# Side-chain replacements in a minibinder against dTDP-4-dehydrorhamnose 3,5-epimerase

A proline in a surface loop of dTDP-4-dehydrorhamnose 3,5-epimerase offered a nonpolar ring at the site addressed by this 71-residue minibinder. All structures and outcomes were model predictions, and experiments might show otherwise.

Target sequence: MNIIDTALPDVKILKPQVFKDGRGFFMETFRDGWFKENIADCSFVQENHSKSGKGVLRGLHYQTENTQGKLVRVVVGEVFDVAVDMREGSPTFGKWTGATLSAQNQYQLWIPEGFAHGFYVLGDAAEVVYKCTDYYNPKAEHSLIWNDPTVGIDWPLQGEPNLSPKDLAGKVLAEAVTFG

Starting binder: VSDDDDPNSPAGRRARIADRVRRLFIRYLEQALAELREGEAAGDRERNRAIMREVLRRYRLVQKFLRELAQ

Co-folded model of the target and the binder:
Amino acid sequence: MNIIDTALPDVKILKPQVFKDGRGFFMETFRDGWFKENIADCSFVQENHSKSGKGVLRGLHYQTENTQGKLVRVVVGEVFDVAVDMREGSPTFGKWTGATLSAQNQYQLWIPEGFAHGFYVLGDAAEVVYKCTDYYNPKAEHSLIWNDPTVGIDWPLQGEPNLSPKDLAGKVLAEAVTFG
Amino acid sequence: VSDDDDPNSPAGRRARIADRVRRLFIRYLEQALAELREGEAAGDRERNRAIMREVLRRYRLVQKFLRELAQ
């Protein structure tokens, strides 16, 4: 497992070792002891799987109660995956980083607590699987608007993005609930 | 007393949002300046040109938002 730094010190790209032969491939995608020692001393309690079509943009999501760290990977297709620092006291508050995650590259993105998460589907579809460090709490879930001008995410758009009504109604950073 | 003077009016709320956006952009510029100083120390001109392109892109986004907010 290789660690690749991002523009945000707390957000990491993880690359598993992939063993290939004429029959296919094998990889260890997660090892709890290694993750606790090298990335974050946390426990994952939930795992979600989504499928999203062409042009779908989901996010940016965070929870102010049951705050989640997320370990994100793509099992089918390709996404541009994004984290935004929502911790107002942080030296990187309001900064973002992104990574291309795909079935081909097997990159994973570690998104700590206090960050908002979203992704944009590249190509025809993507299936995203992610582990969470706490349970989904819809009453504490918020959306940061995907095109906030002060965050300024440089999405690799391939046309008009397709968002849910909730995500279209996301708050600009100037109005968003933040972590102190 | 006009709508512009009432902090609880729609115009007052837009003024508060605009002020917060400008302060957040200043904070971004402070972060960008620190990065430019690192690039100068390292002699990395390509990195600094990329930083300046992003500063301009971000400025255009902020100005567009502020114009639309004022409408």
């Amino acid at each position: 497992m290789n660690i690749i730094d991002t523009a945000l010190p707390d957000v990491k790209i993880l690359k598993p070792q992939v063993f290939k032969d004429g029959r296919g491939f094998f990889m260890e995608t997660f090892r709890d002891g290694w993750f606790k020692e090298n990335i974050a001393d946390c426990s994952f309690v939930q795992e979600n799987h989504s499928k999203s079509g062409k042009g779908v943009l989901r996010g940016l999501h965070y929870q102010t109660e049951n705050t989640q760290g997320k370990l994100v990977r793509v099992v089918v297709g390709e996404v541009f995956d994004v984290a935004v620092d929502m911790r107002e006291g942080s030296p990187t508050f309001g900064k973002w980083t992104g990574a291309t995650l795909s079935a081909q590259n097997q990159y994973q993105l570690w998104i700590p607590e206090g960050f908002a998460h979203g992704f944009y589907v590249l190509g025809d579809a993507a299936e995203v699987v992610y582990k969470c460090t706490d349970y989904y709490n819809p009453k504490a879930e918020h959306s940061l608007i995907w095109n906030d001008p002060t965050v300024g995410i440089d999405w690799p758009l391939q046309g008009e993005p397709n968002l849910s009504p909730k995500d279209l109604a996301g708050k600009v950073l100037a109005e968003a609930v933040t972590f102190g | 007393v006009s709508d512009d003077d009432d902090p609880n009016s729609p115009a007052g709320r837009r003024a508060r949002i605009a002020d917060r956006v400008r302060r957040l952009f200043i904070r971004y510029l402070e972060q960008a300046l620190a990065e430019l100083r690192e690039g100068e120390a390292a002699g990395d001109r390509e990195r600094n040109r990329a930083i300046m392109r992003e500063v301009l892109r971000r400025y255009r986004l902020v100005q567009k938002f502020l114009r639309e907010l004022a409408q």

The binder's first helix ran past target Glu175, Phe93 and Lys95, while its second lay against the loop from Pro149 to Asp154. Residues numbered 88 and above belong to the target, and all others to the binder. Each mutant was built on the current lead, initially the starting design, and compared with it.

## R27Q and F65W

With R27Q and F65W, predicted binding weakened sharply, and the binder could not be placed reliably. Arg27 had hydrogen-bonded to the target backbone at Glu88 and Ser90 and rested against Phe93, while Phe65 had covered Pro149 and Val172. Glutamine's shorter reach or tryptophan's bulk could have been responsible.

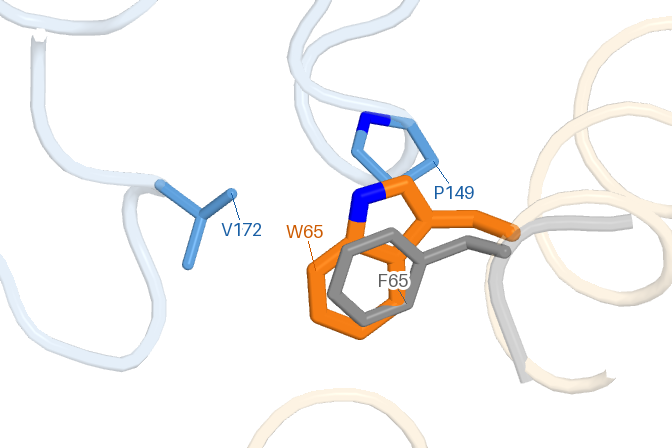
F65W near Pro149 and Val172, with the old side chain gray, the new one orange and target residues blue. Here and below, any dashes link polar atoms that lie close in one sampled model; only those that persist from model to model count as bonds in the text.

## E54D and R58W

For E54D with R58W, the model expected binding to fall steeply and gave no dependable pose. Glu54 had only grazed Gly152, whereas Arg58 had donated hydrogen bonds to the backbone of Thr150 and Val151. A rigid indole may have fitted poorly against this loop.

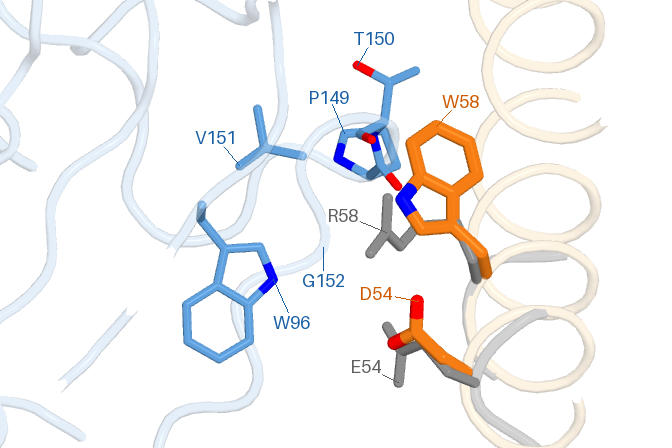
R58W and E54D, overlaid on the earlier pose, near Thr150, Val151 and Gly152.

## R58S and F65M

The R58S and F65M mutant was predicted to bind far more weakly than the current lead, and its placement was uncertain. Serine offered little to lay against the loop, and flexible methionine may have covered Pro149 less well than a flat ring.

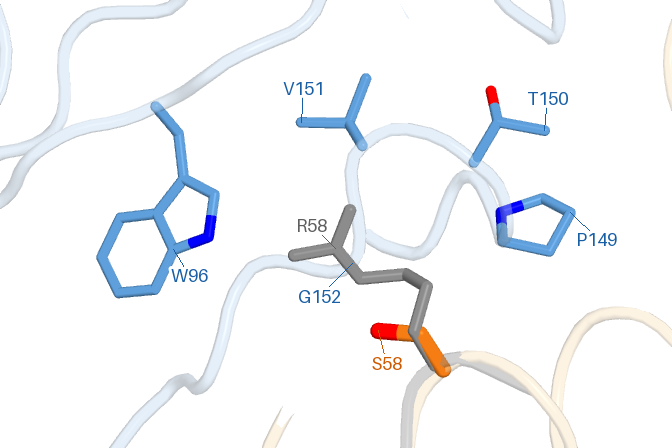
R58S, overlaid on the earlier pose, beside Thr150, Val151 and Gly152.

## R13T and R57N

When R13T and R57N were introduced, predicted binding declined. Arg13 had formed a salt bridge with Glu175, and Arg57 had bonded to the Gly152 backbone and leaned on Asp154. Neither shorter, neutral replacement kept a stable contact, suggesting that reach or positive charge mattered near these acidic residues.

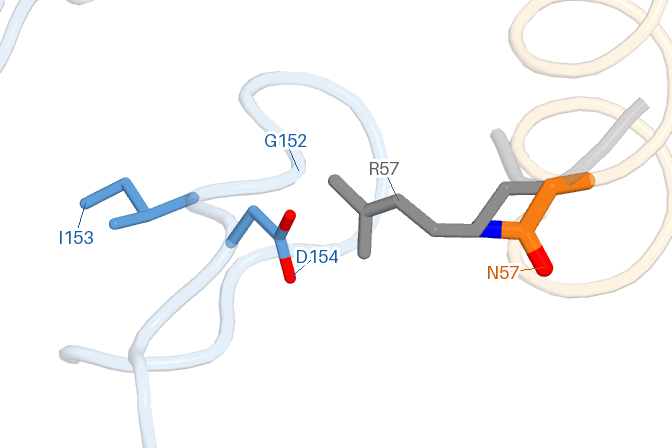
R57N beside Gly152, Ile153 and Asp154.

## R20E and R27K

With R20E and R27K, modelled binding was much weaker, and no trustworthy pose emerged. Arg20 had lain against Ala174, so glutamate there may have been repelled by nearby Glu175. Lysine kept the charge of Arg27 but lacked the forked guanidinium group that readily spans two backbone carbonyls.

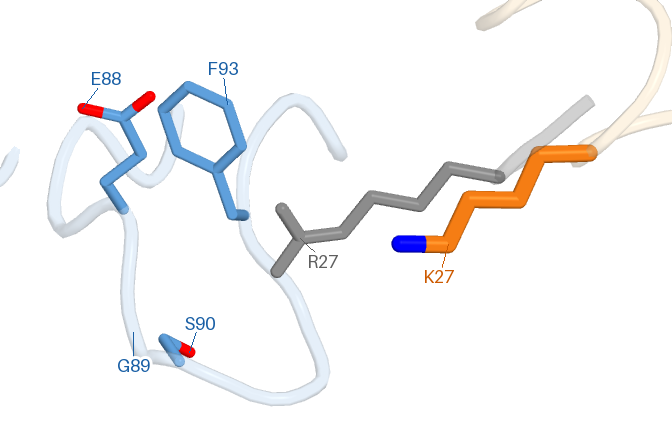
R27K near Glu88, Ser90 and Phe93.

## R27E and R58I

For R27E with R58I, the model expected a large drop in binding and left the pose unresolved. Both arginines had donated hydrogen bonds to target backbone, which neither new side chain could do. Glutamate also brought negative charge toward Glu88, so isoleucine was not necessarily at fault.

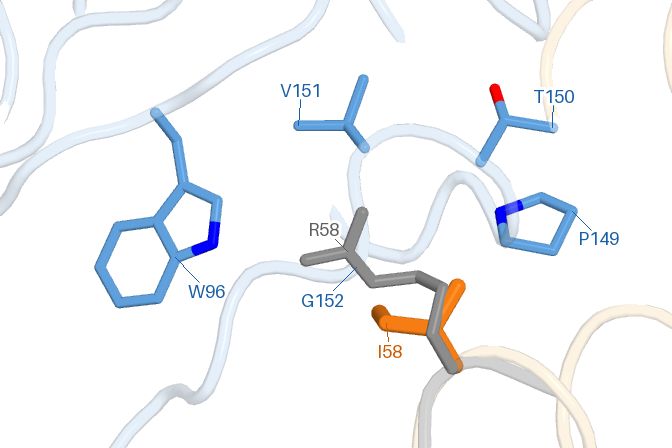
R58I, overlaid on the earlier pose, near Thr150, Val151 and Gly152.

## R57N and R58F

Against the current lead, R57N with R58F was computed to bind far more weakly, without a reliable pose. The pair removed both arginines that had gripped the backbone from Thr150 to Gly152. Asparagine was probably too short to substitute, and phenylalanine may have crowded the loop.

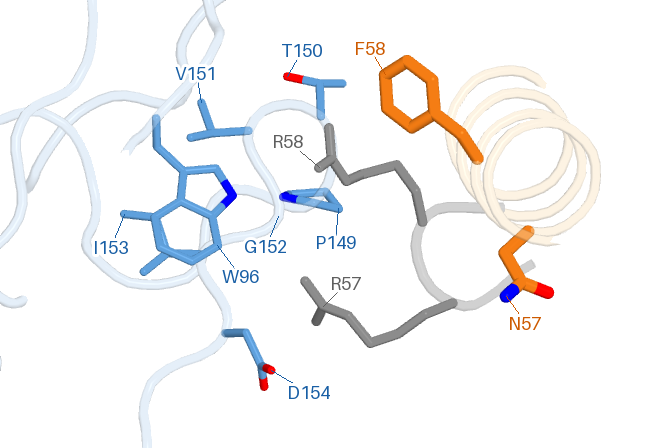
R58F and R57N along the target loop from Pro149 to Asp154.

## E35R and R57L

When E35R and R57L were introduced, predicted binding declined steeply and the binder's position became uncertain. Glu35 had paired with Lys95, where arginine would set like charges together. Leucine could not reproduce the hydrogen bond from Arg57 to Gly152.

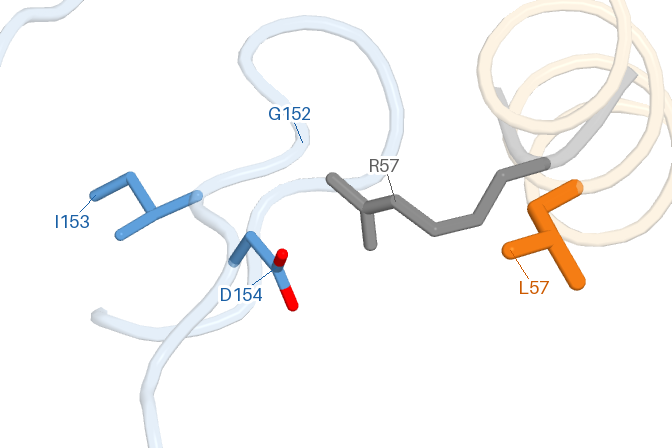
R57L near Gly152, Ile153 and Asp154.

## E40R and R58K

With E40R and R58K, predicted binding improved, and this mutant became the current lead. Lys58 kept the backbone hydrogen bonds to Thr150 and Val151 but packed against Thr150 instead of Val151 and Gly152. Position 40 made no lasting target contact before or after. The slimmer lysine may have fitted better, although neither replacement was tested alone.

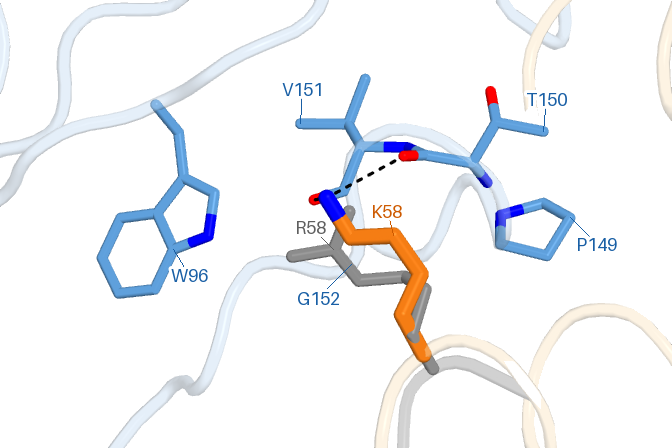
R58K beside Thr150, Val151 and Gly152.

## R20H and L61I

For R20H with L61I, the model expected binding to fall sharply and found no credible pose. In the current lead, Arg20 formed a salt bridge with Glu88 besides touching Ala174, and Leu61 rested on Pro149. Short, mostly neutral histidine would probably lose the bridge, while isoleucine's earlier branch could disturb the packing.

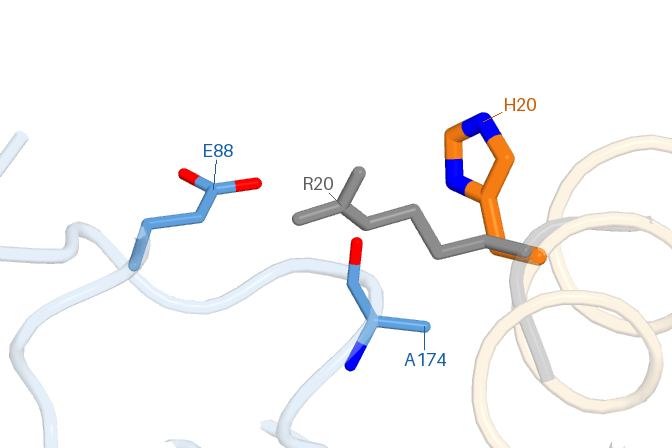
R20H near Glu88 and Ala174.

## R20Y and V62T

The R20Y and V62T mutant was predicted to be far weaker than the current lead, with its placement in doubt. Tyrosine offered Glu88 no positive charge. Threonine preserved the shape of Val62 but put a hydroxyl where valine had made nonpolar contact with Pro149 and Thr150.

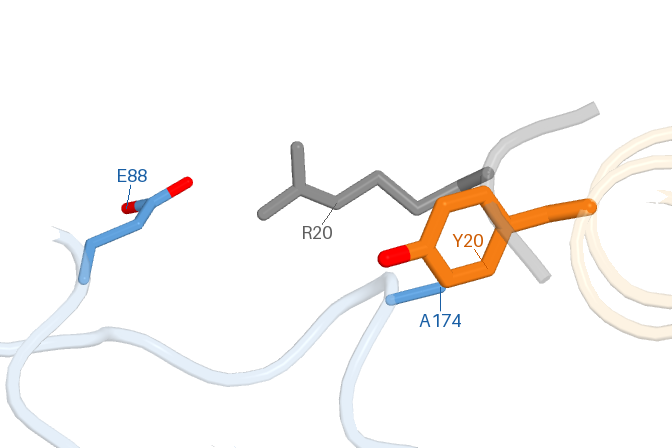
R20Y near Glu88 and Ala174.

## R27Q and F65A

When R27Q and F65A were introduced, modelled binding declined greatly, with no secure pose. Alanine would leave Pro149 and Val172 largely uncovered. Since both larger and smaller residues at position 65 had now fared poorly alongside Gln27, the loss of Arg27 and its backbone bonds was a plausible shared cause.

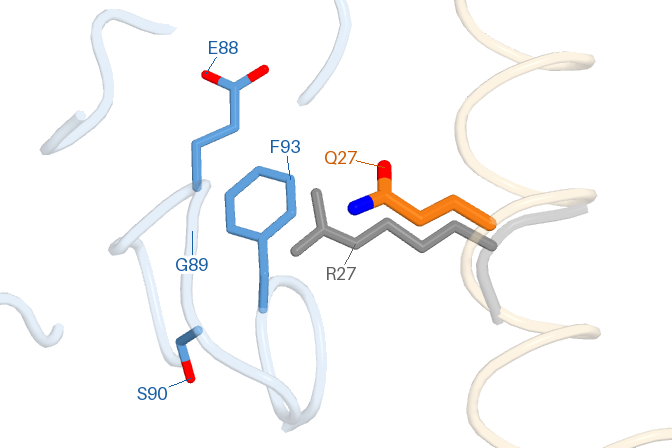
R27Q near Glu88, Ser90 and Phe93.

## R13Q and I17S

With R13Q and I17S, predicted binding weakened greatly. Gln13 lost the salt bridge to Glu175, and Ser17 hydrogen-bonded to that glutamate where isoleucine had packed against it. Arg20 gained a bridge to Glu175, while Val21 lost contact with Thr150. The new polar contacts apparently did not make up for the losses.

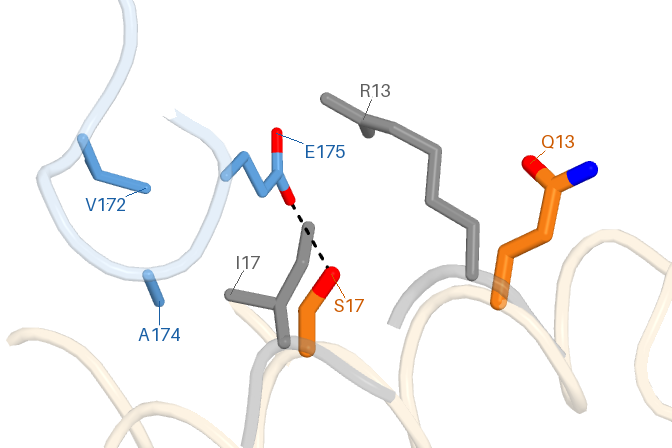
I17S and R13Q near Val172, Ala174 and Glu175.

## V21T and E54D

For V21T with E54D, the model expected binding to rise, and both replacements were carried forward. Val21 had packed against Thr150, whereas Thr21 only brushed Thr150 and Ala174. Asp54 gave up glutamate's faint contacts with Trp96 and Gly152. These contacts did not explain the gain.

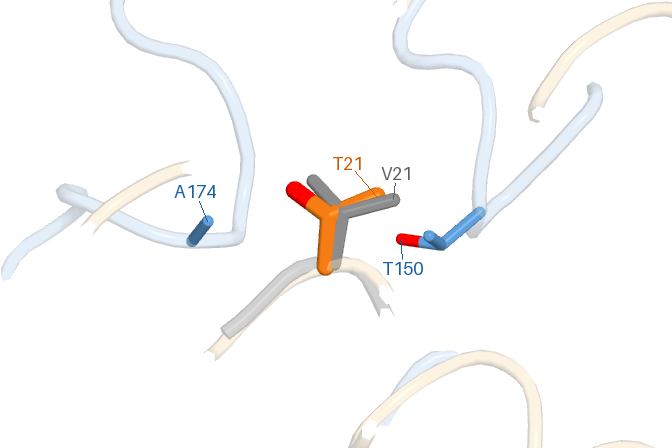
V21T beside Thr150 and Ala174.

## Y28R and K58V

Relative to the current lead, Y28R with K58V was predicted to bind more strongly, and it took over as lead. Arg28 lay against Lys95, whereas tyrosine had made no consistent contact. Val58 stayed against Thr150 but surrendered lysine's backbone hydrogen bonds and its contact with Gly152. Those bonds were thus dispensable here, although the gain could have come from either replacement.

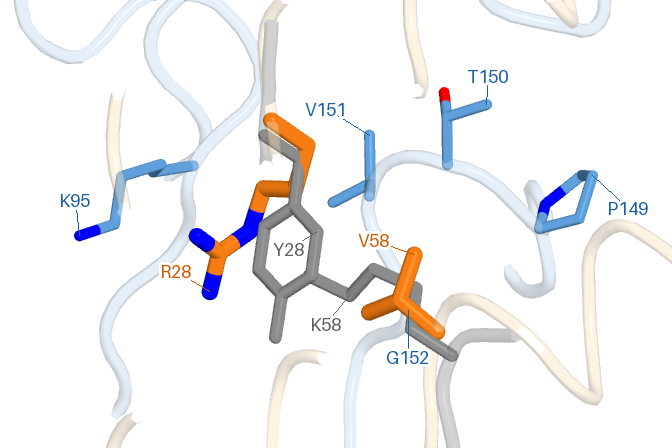
K58V and Y28R with target Thr150, Val151 and Lys95.

## R27Y and R28Y

When R27Y and R28Y were introduced, predicted binding declined. Tyr27 bonded to the Pro91 backbone in place of arginine's contacts with Glu88, Ser90 and Phe93, and Tyr28 did not engage Lys95. Gln31 also lost its bond to the Phe93 backbone, and Arg57 lost its Ile153 backbone bond and Asp154 salt bridge. The disturbance seemed to reach both helices.

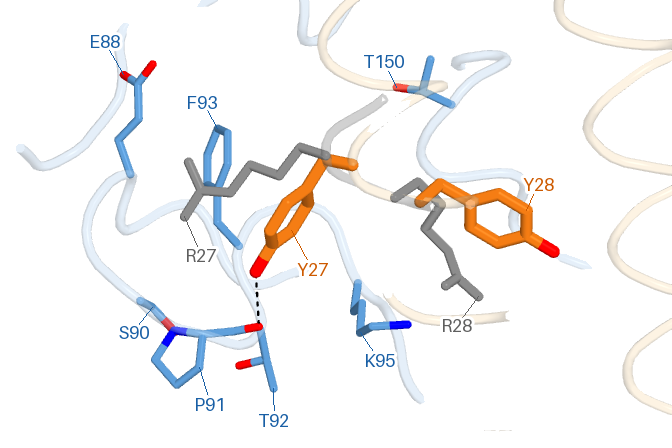
R27Y and R28Y near Glu88, Ser90, Pro91, Phe93 and Lys95.

## Q31D and L61R

With Q31D and L61R, modelled binding weakened. Asp31 formed a salt bridge with Lys95 but lost glutamine's hydrogen bonds to the Pro91 and Phe93 backbone. Arg61 remained against Pro149 and bonded to the Ile153 backbone, while Arg57 lost that same bond and Arg27 lost its bond to Glu88. The new contacts appeared not to repay those given up.

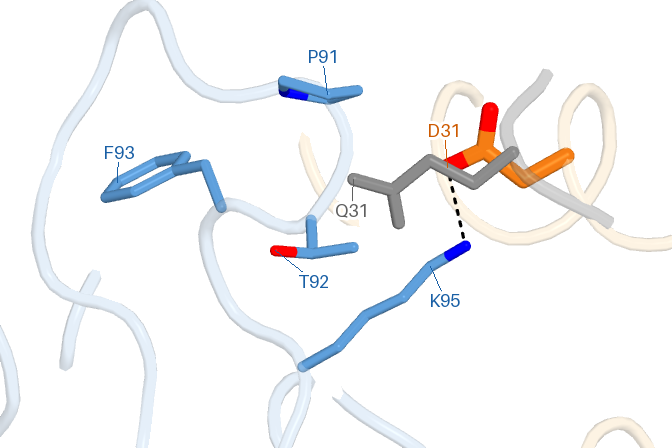
Q31D beside Pro91, Phe93 and Lys95.

## What the predictions favored

The best design carried V21T, Y28R, E40R, E54D and R58V. It was predicted to bind far better than the starting design, with a confidently modelled interface.

Final binder: VSDDDDPNSPAGRRARIADRTRRLFIRRLEQALAELREGRAAGDRERNRAIMRDVLRVYRLVQKFLRELAQ

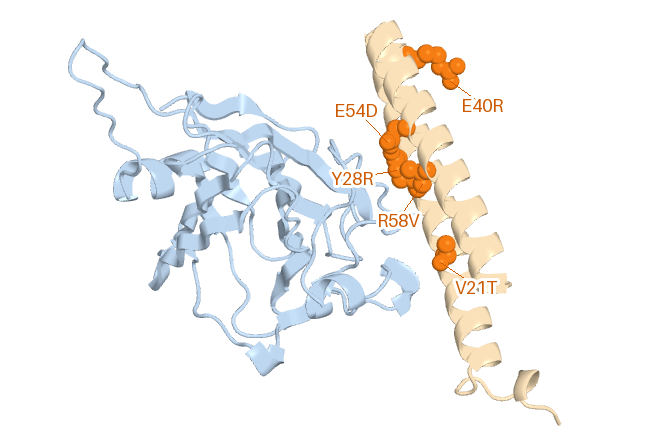
The final complex, with the target pale blue, the binder pale orange and side chains differing from the start as orange spheres.

The predictions favored long, positively charged binder side chains facing the target's acids and loop backbone: Arg13 at Glu175, Arg20 at Glu88, Arg27 at the backbone of Glu88 and Ser90, and Arg57 at Gly152 to Asp154. Gln31 supplied further backbone hydrogen bonds, and joined Arg28 and the acidic Glu35 around Lys95.

Nonpolar side chains carried the rest. Leu61, Val62 and Phe65 surrounded Pro149, Ile17 lay against Glu175, and Leu24, which was never varied, touched Phe93, Thr150, Leu173 and Ala174. Position 58 accommodated compact valine or flexible lysine against Thr150.

Because replacements came in pairs, these preferences remained inferences. The predictions argued against replacing the arginines at 13, 20, 27 and 57, placing an aromatic ring at 58, reversing the charge at 35, or disturbing the packing around Pro149.